# Substitutions in a helical minibinder against a GNAT acetyltransferase

The starting design is a 63-residue minibinder that lays two helices against a GNAT family acetyltransferase from Micromonosporaceae. All structures and outcomes here come from prediction, not from measurement.

Target: MLLRTSQPADYQQMADILYGMGHDQEGWDYQYAAEGGPDPSLPSWVAVDGNEVLGLVEGRFDSTYDERIEQPDHPLPHAWIYLIGVRPDAQRKGIGTALVRYFAEQAALAGCSFVALSPDQSDDDVMKRVAFFRSCGLAPLINGDPEDVHGAPLAELLSHLR

Starting design: GREELRKELKEAMKEVQEQMKITFGAYLAVKNTGDEEAKRKVNQKLDELFARRRALRRALSRV

Structure prediction before any mutation:
């Protein structure tokens, strides 16, 4: 298994993963790009086995900080995870955790001090996603509320995931 | 203020997402046909909607 920046040849498989997660709008971006449209605007990374895409993470390293995150300890820039997904038949093999670790390593190279996300709450599996992010070291930051921002200081996240 | 701007940007994002749903449906309907004028119009509209969504995402990340 290899972790790397996404390439145009990955885009249709990434779209298919996103469709399976109910992220149709983002899947349309990748499918349109695969079929000759403009590249997606956000950076993304993939876990691959040969030519087979097993999972993806999409995010950015220049997000505005949330004022509820203590600024003197966690200066900009912040990294933000927008999407993470693993094929159903590739789950429970540590791929999701590897994608979070890889994203955090890329965020560190970009000079980020903090990683944040808001878990998708659109279906009955939200607590499963919250549990996954907590197992990675990305915990609820606002009064323990699973419907609000999750995250961790980058150094703590990398230490947790080593 | 910032809260009102964030709300306005989220509403604009929802409107673009609805237009994209309709337009991508049209794209799927015409992409494998021989109707080159319909393809051109749909592709142009998709390019515009994706650009608007990218601009809105960028604006939301600053609020």
């Amino acid at each position: 298994m290899l972790l790397r920046t996404s390439q145009p040849a990955d885009y249709q498989q990434m779209a298919d993963i996103l469709y399976g997660m109910g992220h149709d709008q983002e899947g349309w971006d990748y499918q349109y790009a695969a079929e000759g449209g403009p590249d997606p605007s956000l950076p993304s990374w993939v876990a691959v086995d040969g030519n087979e895409v097993l999972g993806l993470v999409e995010g950015r390293f220049d997000s505005t900080y949330d004022e509820r995150i203590e600024q003197p300890d966690h200066p900009l820039p912040h990294a933000w995870i927008y999407l993470i997904g693993v094929r159903p038949d590739a789950q429970r093999k540590g791929i999701g955790t590897a994608l979070v670790r890889y994203f955090a390593e890329q965020a560190a190279l970009a000079g980020c001090s903090f990683v944040a996300l808001s878990p998708d709450q659109s279906d009955d599996d939200v607590m499963k996603r919250v549990a996954f992010f907590r197992s990675c070291g990305l915990a609820p930051l606002i009064n323990g509320d699973p419907e609000d921002v999750h995250g961790a200081p980058l150094a703590e996240l990398l230490s947790h995931l080593r | 203020g910032r809260e009102e701007l964030r709300k306005e940007l989220k509403e604009a994002m929802k409107e673009v997402q609805e237009q994209m749903k309709i337009t991508f449906g049209a794209y799927l309907a015409v992409k494998n046909t021989g109707d080159e004028e319909a393809k051109r119009k749909v592709n142009q509209k998709l390019d515009e909607l994706f650009a608007r969504r990218r601009a809105l995402r960028r604006a939301l990340s600053r609020v």

The binder's Lys21, Phe24, Tyr27, Leu46 and Phe50 gather around Trp28 and Tyr32 on a target helix. Its basic side chains form salt bridges with target Glu26, Asp29, Glu35 and Glu67. Each design makes substitutions in the template, the best binder so far, and is compared with it.

## Around target Trp28 and Gln25

Design 1 combines F24V and F50Y. Both phenylalanines rest on target Trp28, with Phe24 also reaching target Gln31, and Phe50 target Asp29 and Tyr32. The variant's predicted grip is far looser than before. No reliable pose emerges, but valine may leave a gap, and the added hydroxyl may be hard to bury.

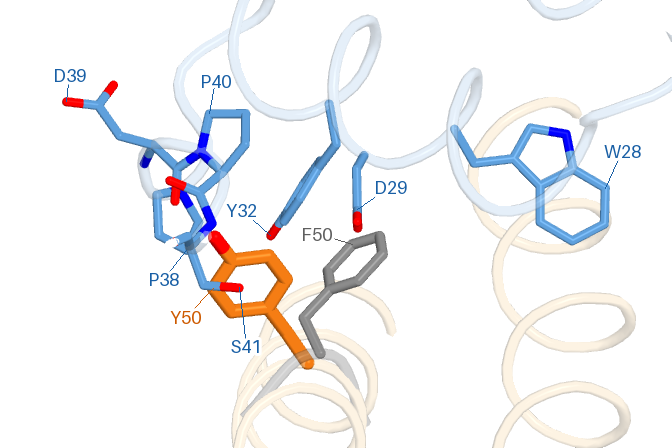
F50Y overlaid on the template's pose near target Trp28, Asp29 and Tyr32, with the old side chain gray, the new one orange and target residues blue. Here and below, any dashes link polar atoms that lie close in one sampled model; the description keeps to bonds found in a majority of the models.

Design 2 makes K21N and R54W, where Lys21 lies against target Trp28 and Arg54 against target Ser41. The result is likely a far poorer binder than the template. Its placement is uncertain, though asparagine may be too short to cover the tryptophan ring.

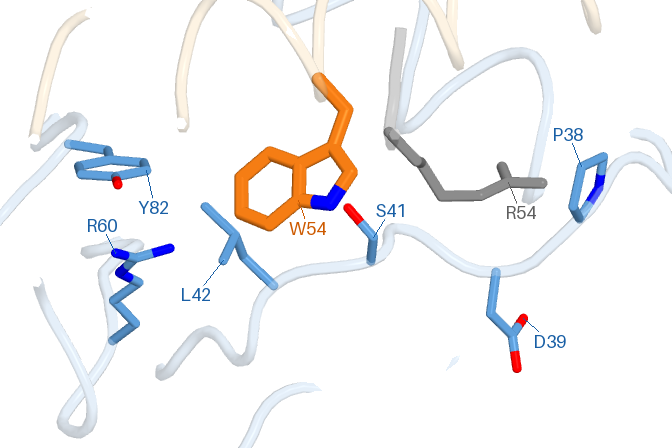
R54W near target Ser41, Leu42 and Arg60.

Design 3 pairs K21M, at the same contact with target Trp28, with V63L at the binder's tip, which has no steady partner. If we introduce both, we expect looser binding. There is no dependable pose to explain why.

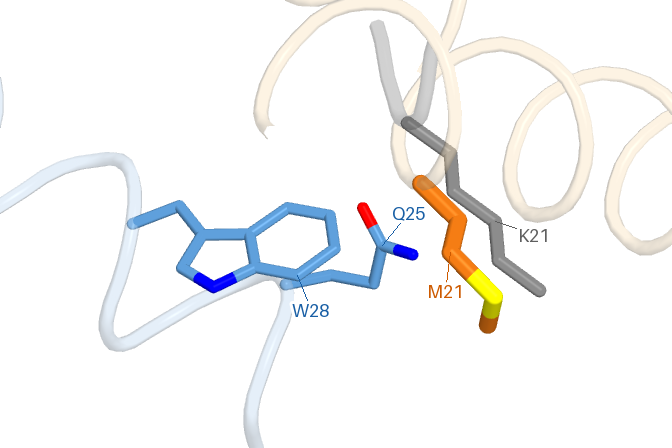
K21M beside target Gln25 and Trp28.

Design 4 carries Q17K and M20L on helix 1. Gln17 packs and hydrogen-bonds with target Gln25, while Met20 only grazes target Gln25, Trp28 and Asp29. Note on this pair: it greatly improves predicted affinity and enters the template. Lys17 keeps the old contacts, adding a salt bridge to target Asp120 and a hydrogen bond to target Ser122, and Leu20 settles on target Trp28. Binder Arg54 also gains bonds to target Asp29 and Ser41. Charge pairing, nonpolar packing or both could be responsible.

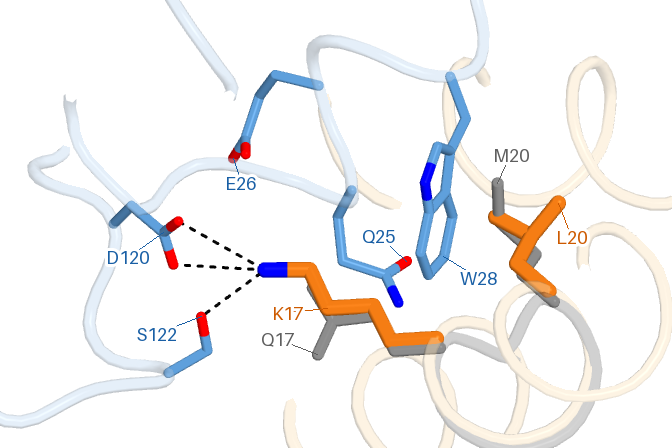
Q17K and M20L near target Gln25, Trp28, Asp120 and Ser122, with the old binder overlaid on the new pose.

## The target's acidic edges

Design 5 makes R2E and R54H. Arg2 pairs with target Asp66 and Glu67, and Arg54 with target Asp29 and Ser41. These substitutions are expected to weaken the complex. His54 holds target Ser41 and meets Leu42 beside it but loses the salt bridge, while Glu2 faces the like charge of target Glu67. The charge reversal is the likelier cause, though it is not isolated.

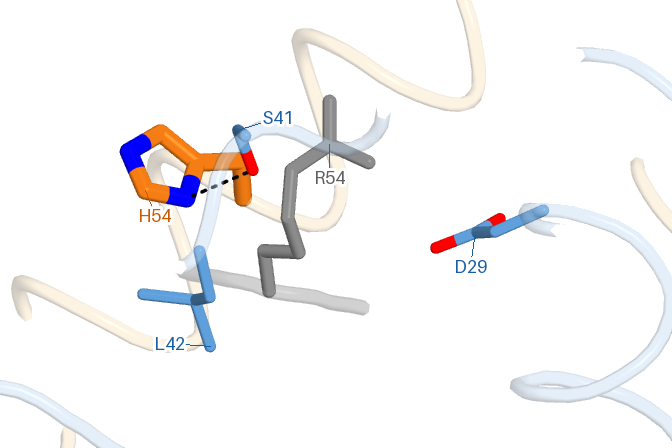
R54H near target Asp29, Ser41 and Leu42.

Design 6 combines Y27N and N43L. Both original residues contact target Tyr32, and Tyr27 also hydrogen-bonds to target Glu35. The modelled grip is far looser than the template's. The pose is unresolved, but losing the tyrosine's ring and reach is a plausible cost.

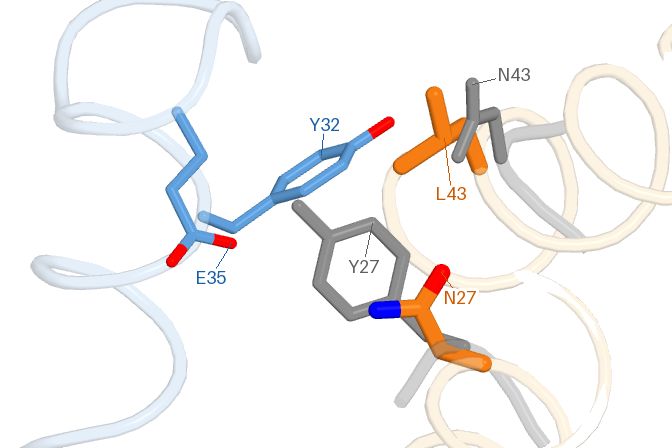
Y27N and N43L overlaid on the template's pose beside target Tyr32 and Glu35.

Design 7 introduces L20Y and K31Y, where Leu20 touches target Trp28 and Lys31 pairs with target Glu35. With these in place, the binder is likely far poorer than the template. No trustworthy pose results; crowding at position 20 or the missing charge at 31 could contribute.

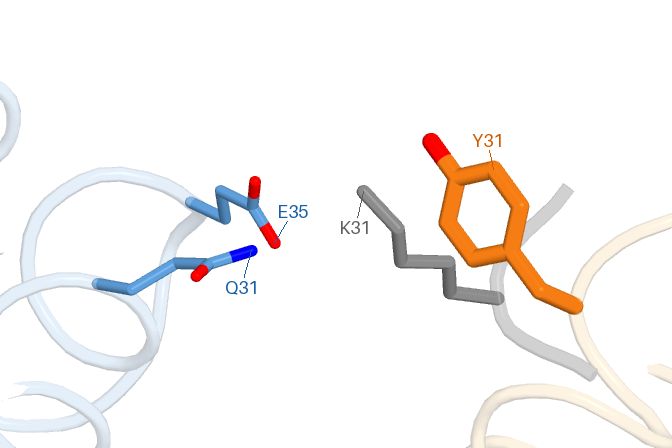
K31Y overlaid on the template's pose near target Gln31 and Glu35.

## Target Arg60 and the adjoining loop

Design 8 makes R58M and R62D at the end of helix 2. Arg58 sits against the like-charged target Arg60, and Arg62 brushes target Thr64 and Asp66. If we introduce both, we see much tighter predicted binding, and this becomes the template. Met58 packs against target Leu42 and Arg60. Binder Asp62 forms a salt bridge with that arginine and hydrogen-bonds to target Thr64, while binder Ser61 now engages target Arg60 and Tyr82. Replacing repulsion with attraction probably explains the gain.

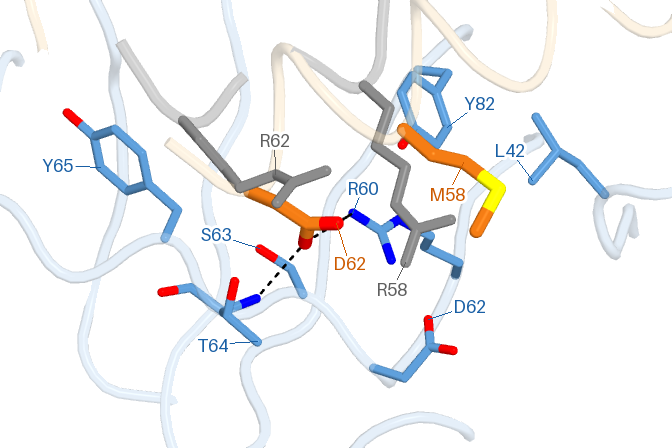
R58M and R62D among target Leu42, Arg60, Thr64 and Tyr82.

Design 9 carries Y27F and D62T. Tyr27 contacts target Tyr32 and Glu35, and Asp62 holds target Arg60 and Thr64. Note on this pair: it sharply weakens predicted affinity. Phe27 still packs but has no hydroxyl to donate, Thr62 scarcely reaches target Thr64, and binder Ser61 loses its hydrogen bonds. Polar losses at either site may be to blame.

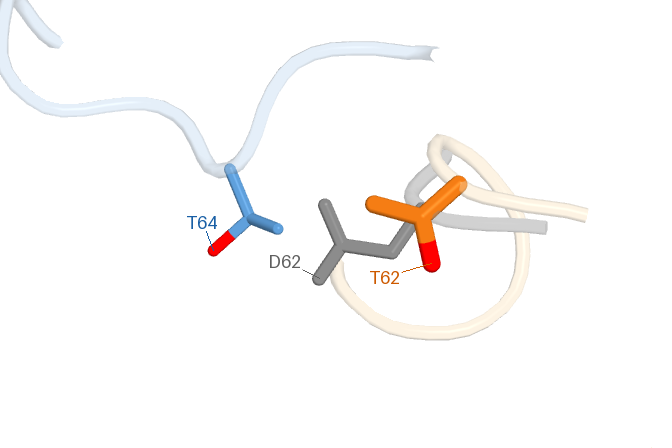
D62T beside target Thr64, with the old binder overlaid on the new pose.

## Along the target helix near Asp29

Design 10 makes K21R and F24Y. Both original side chains lie on target Trp28, and Phe24 also meets target Gln31. The pair is expected to leave the complex about as stable. Tyr24 stays on the tryptophan, Arg21 makes only glancing contact, and binder Arg53 gains a salt bridge to target Glu26. Keeping a ring at 24 and a long cation at 21 may suffice.

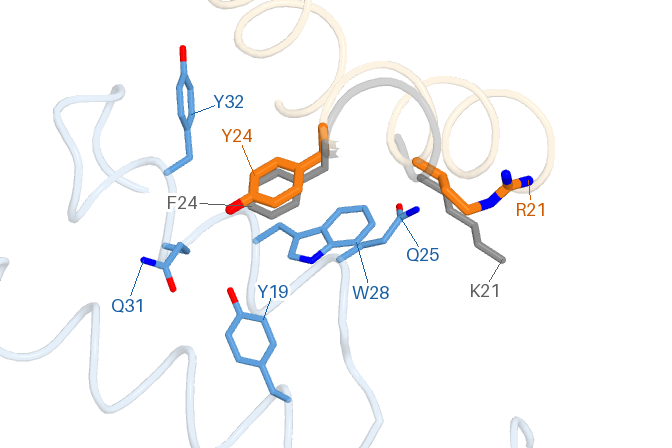
F24Y and K21R near target Gln25, Trp28 and Gln31.

Design 11 combines L28Q and R54A. Leu28 skims target Gln31, while Arg54 bonds to target Asp29 and Ser41. The predicted grip is about as tight as before. Both new residues make only faint contact, suggesting that the Arg54 salt bridge is dispensable.

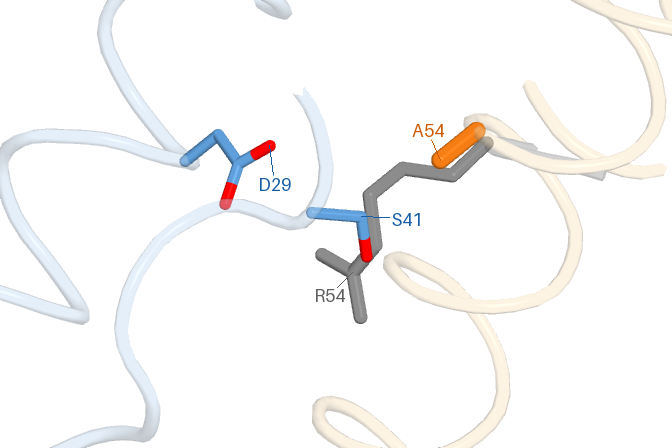
R54A near target Asp29 and Ser41.

Design 12 introduces R53F and R57K. Arg53 bonds to the target's Gln25 backbone and Asp29, while Arg57 pairs with target Glu58 and leans on target Tyr82. This is likely a better binder than the template, which it replaces. Phe53 packs across target Gln25 and Glu26, and Lys57 keeps its predecessor's partners while adding a salt bridge to that Glu26. Together these may outweigh the lost bonds.

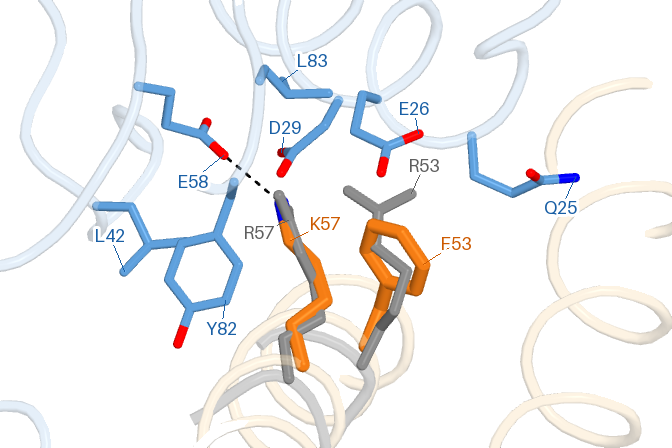
R53F and R57K among target Gln25, Glu26, Glu58 and Tyr82.

Design 13 makes F50Y and D62S. Phe50 covers target Trp28, Asp29 and Tyr32, and Asp62 bonds to target Arg60, Ser63 and Thr64. If we introduce both, we expect much looser binding. Tyr50 gains hydrogen bonds to the target backbone but leaves target Tyr32, and Ser62 retains only target Thr64. Either the lost ring contact or the lost charge could account for it.

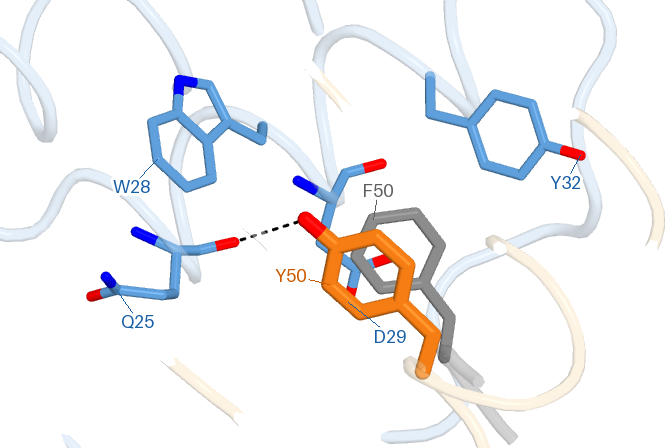
F50Y among target Gln25, Trp28, Asp29 and Tyr32.

## Helix 1 and its helix 2 neighbors

Design 14 carries R6K and K17I. Arg6 lies near target Arg68, and Lys17 now touches only target Gln25. Note on this pair: it leaves predicted affinity about as is. Lys6 still faces a like charge and Ile17 packs on the same glutamine, so position 17 appears not to need a charge here.

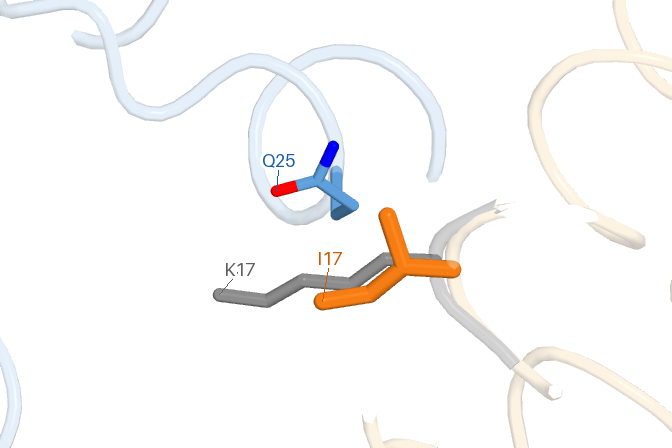
K17I beside target Gln25.

Design 15 combines R6N and R54N, replacing one arginine near target Arg68 and another touching target Asp29, Pro40 and Ser41. The complex is expected to stay about as strong. Asn6 has no steady partner, and Asn54 hydrogen-bonds to target Asp29 and Ser41, again suggesting that position 54 can do without its charge.

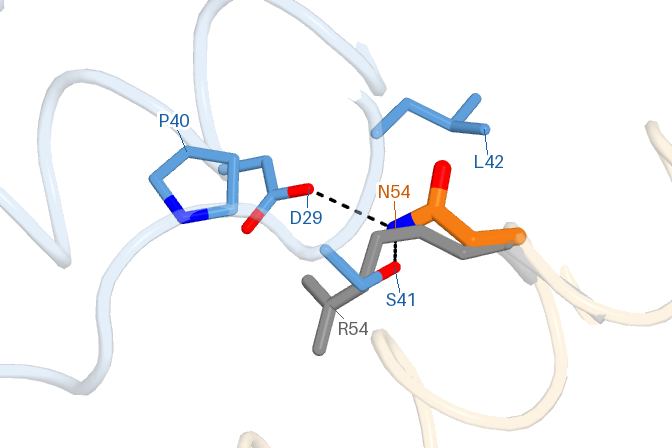
R54N near target Asp29, Pro40 and Ser41.

Design 16 makes Y27R and D47I. Tyr27 spans target Tyr32 and Glu35, while Asp47 hydrogen-bonds to target Tyr32 and touches target Pro38. The computed grip is far looser than before. With no settled pose, disruption around the target tyrosine is only an inference.

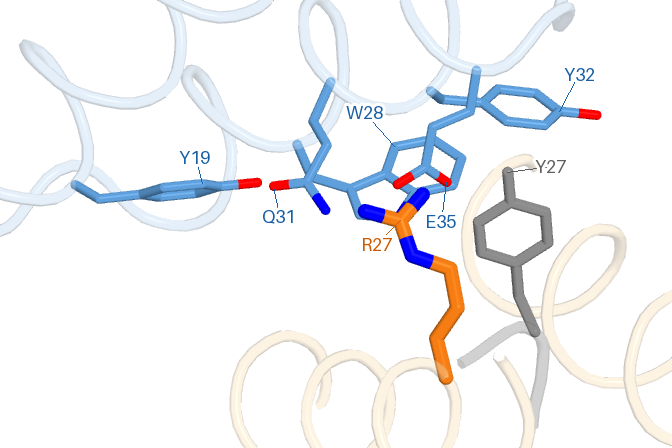
Y27R near target Trp28, Tyr32 and Glu35.

Design 17 introduces R6P and L28N, where Arg6 neighbors target Arg68 and Leu28 sits at the rim by target Gln31. This is likely a far poorer binder than the template. Neither new residue holds a contact, the pose shifts, and binder Arg2 loses target Glu67. Proline breaks helices and asparagine suits them poorly, so helix 1 may be destabilized.

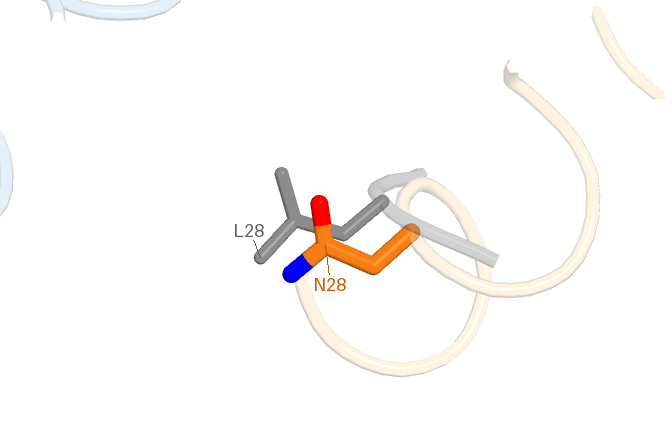
L28N with the old binder overlaid on the new pose and no target residue close enough to draw.

## The whole interface

Design 12 is the overall best, carrying Q17K, M20L, R53F, R57K, R58M and R62D. It ranks far above the start, and its interface is confidently predicted.

Final design: GREELRKELKEAMKEVKEQLKITFGAYLAVKNTGDEEAKRKVNQKLDELFARFRALKMALSDV

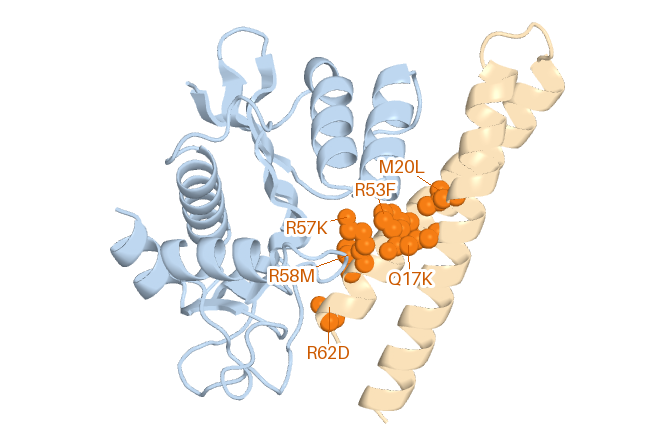
The final complex, with the target pale blue, the binder pale orange and side chains that differ from the start as orange spheres.

The predictions favor a binder that surrounds target Trp28 and Tyr32 with an aromatic ring at 24, tyrosine at 27 and phenylalanine at 50, supported by leucine at 20 and a long basic side chain at 21. Binder Phe53 and Met58 extend this packing. Around it they favor complementary charges: binder Asp62 against target Arg60, and binder Arg2, Lys31 and Lys57 against target glutamates. Binder positions 17 and 54 are more permissive.

Because substitutions come in pairs, these individual roles remain inferences. With that caveat, the predictions argue against shrinking the central aromatics, placing arginines opposite target Arg60 or an acid opposite target Glu67, and putting proline into helix 1.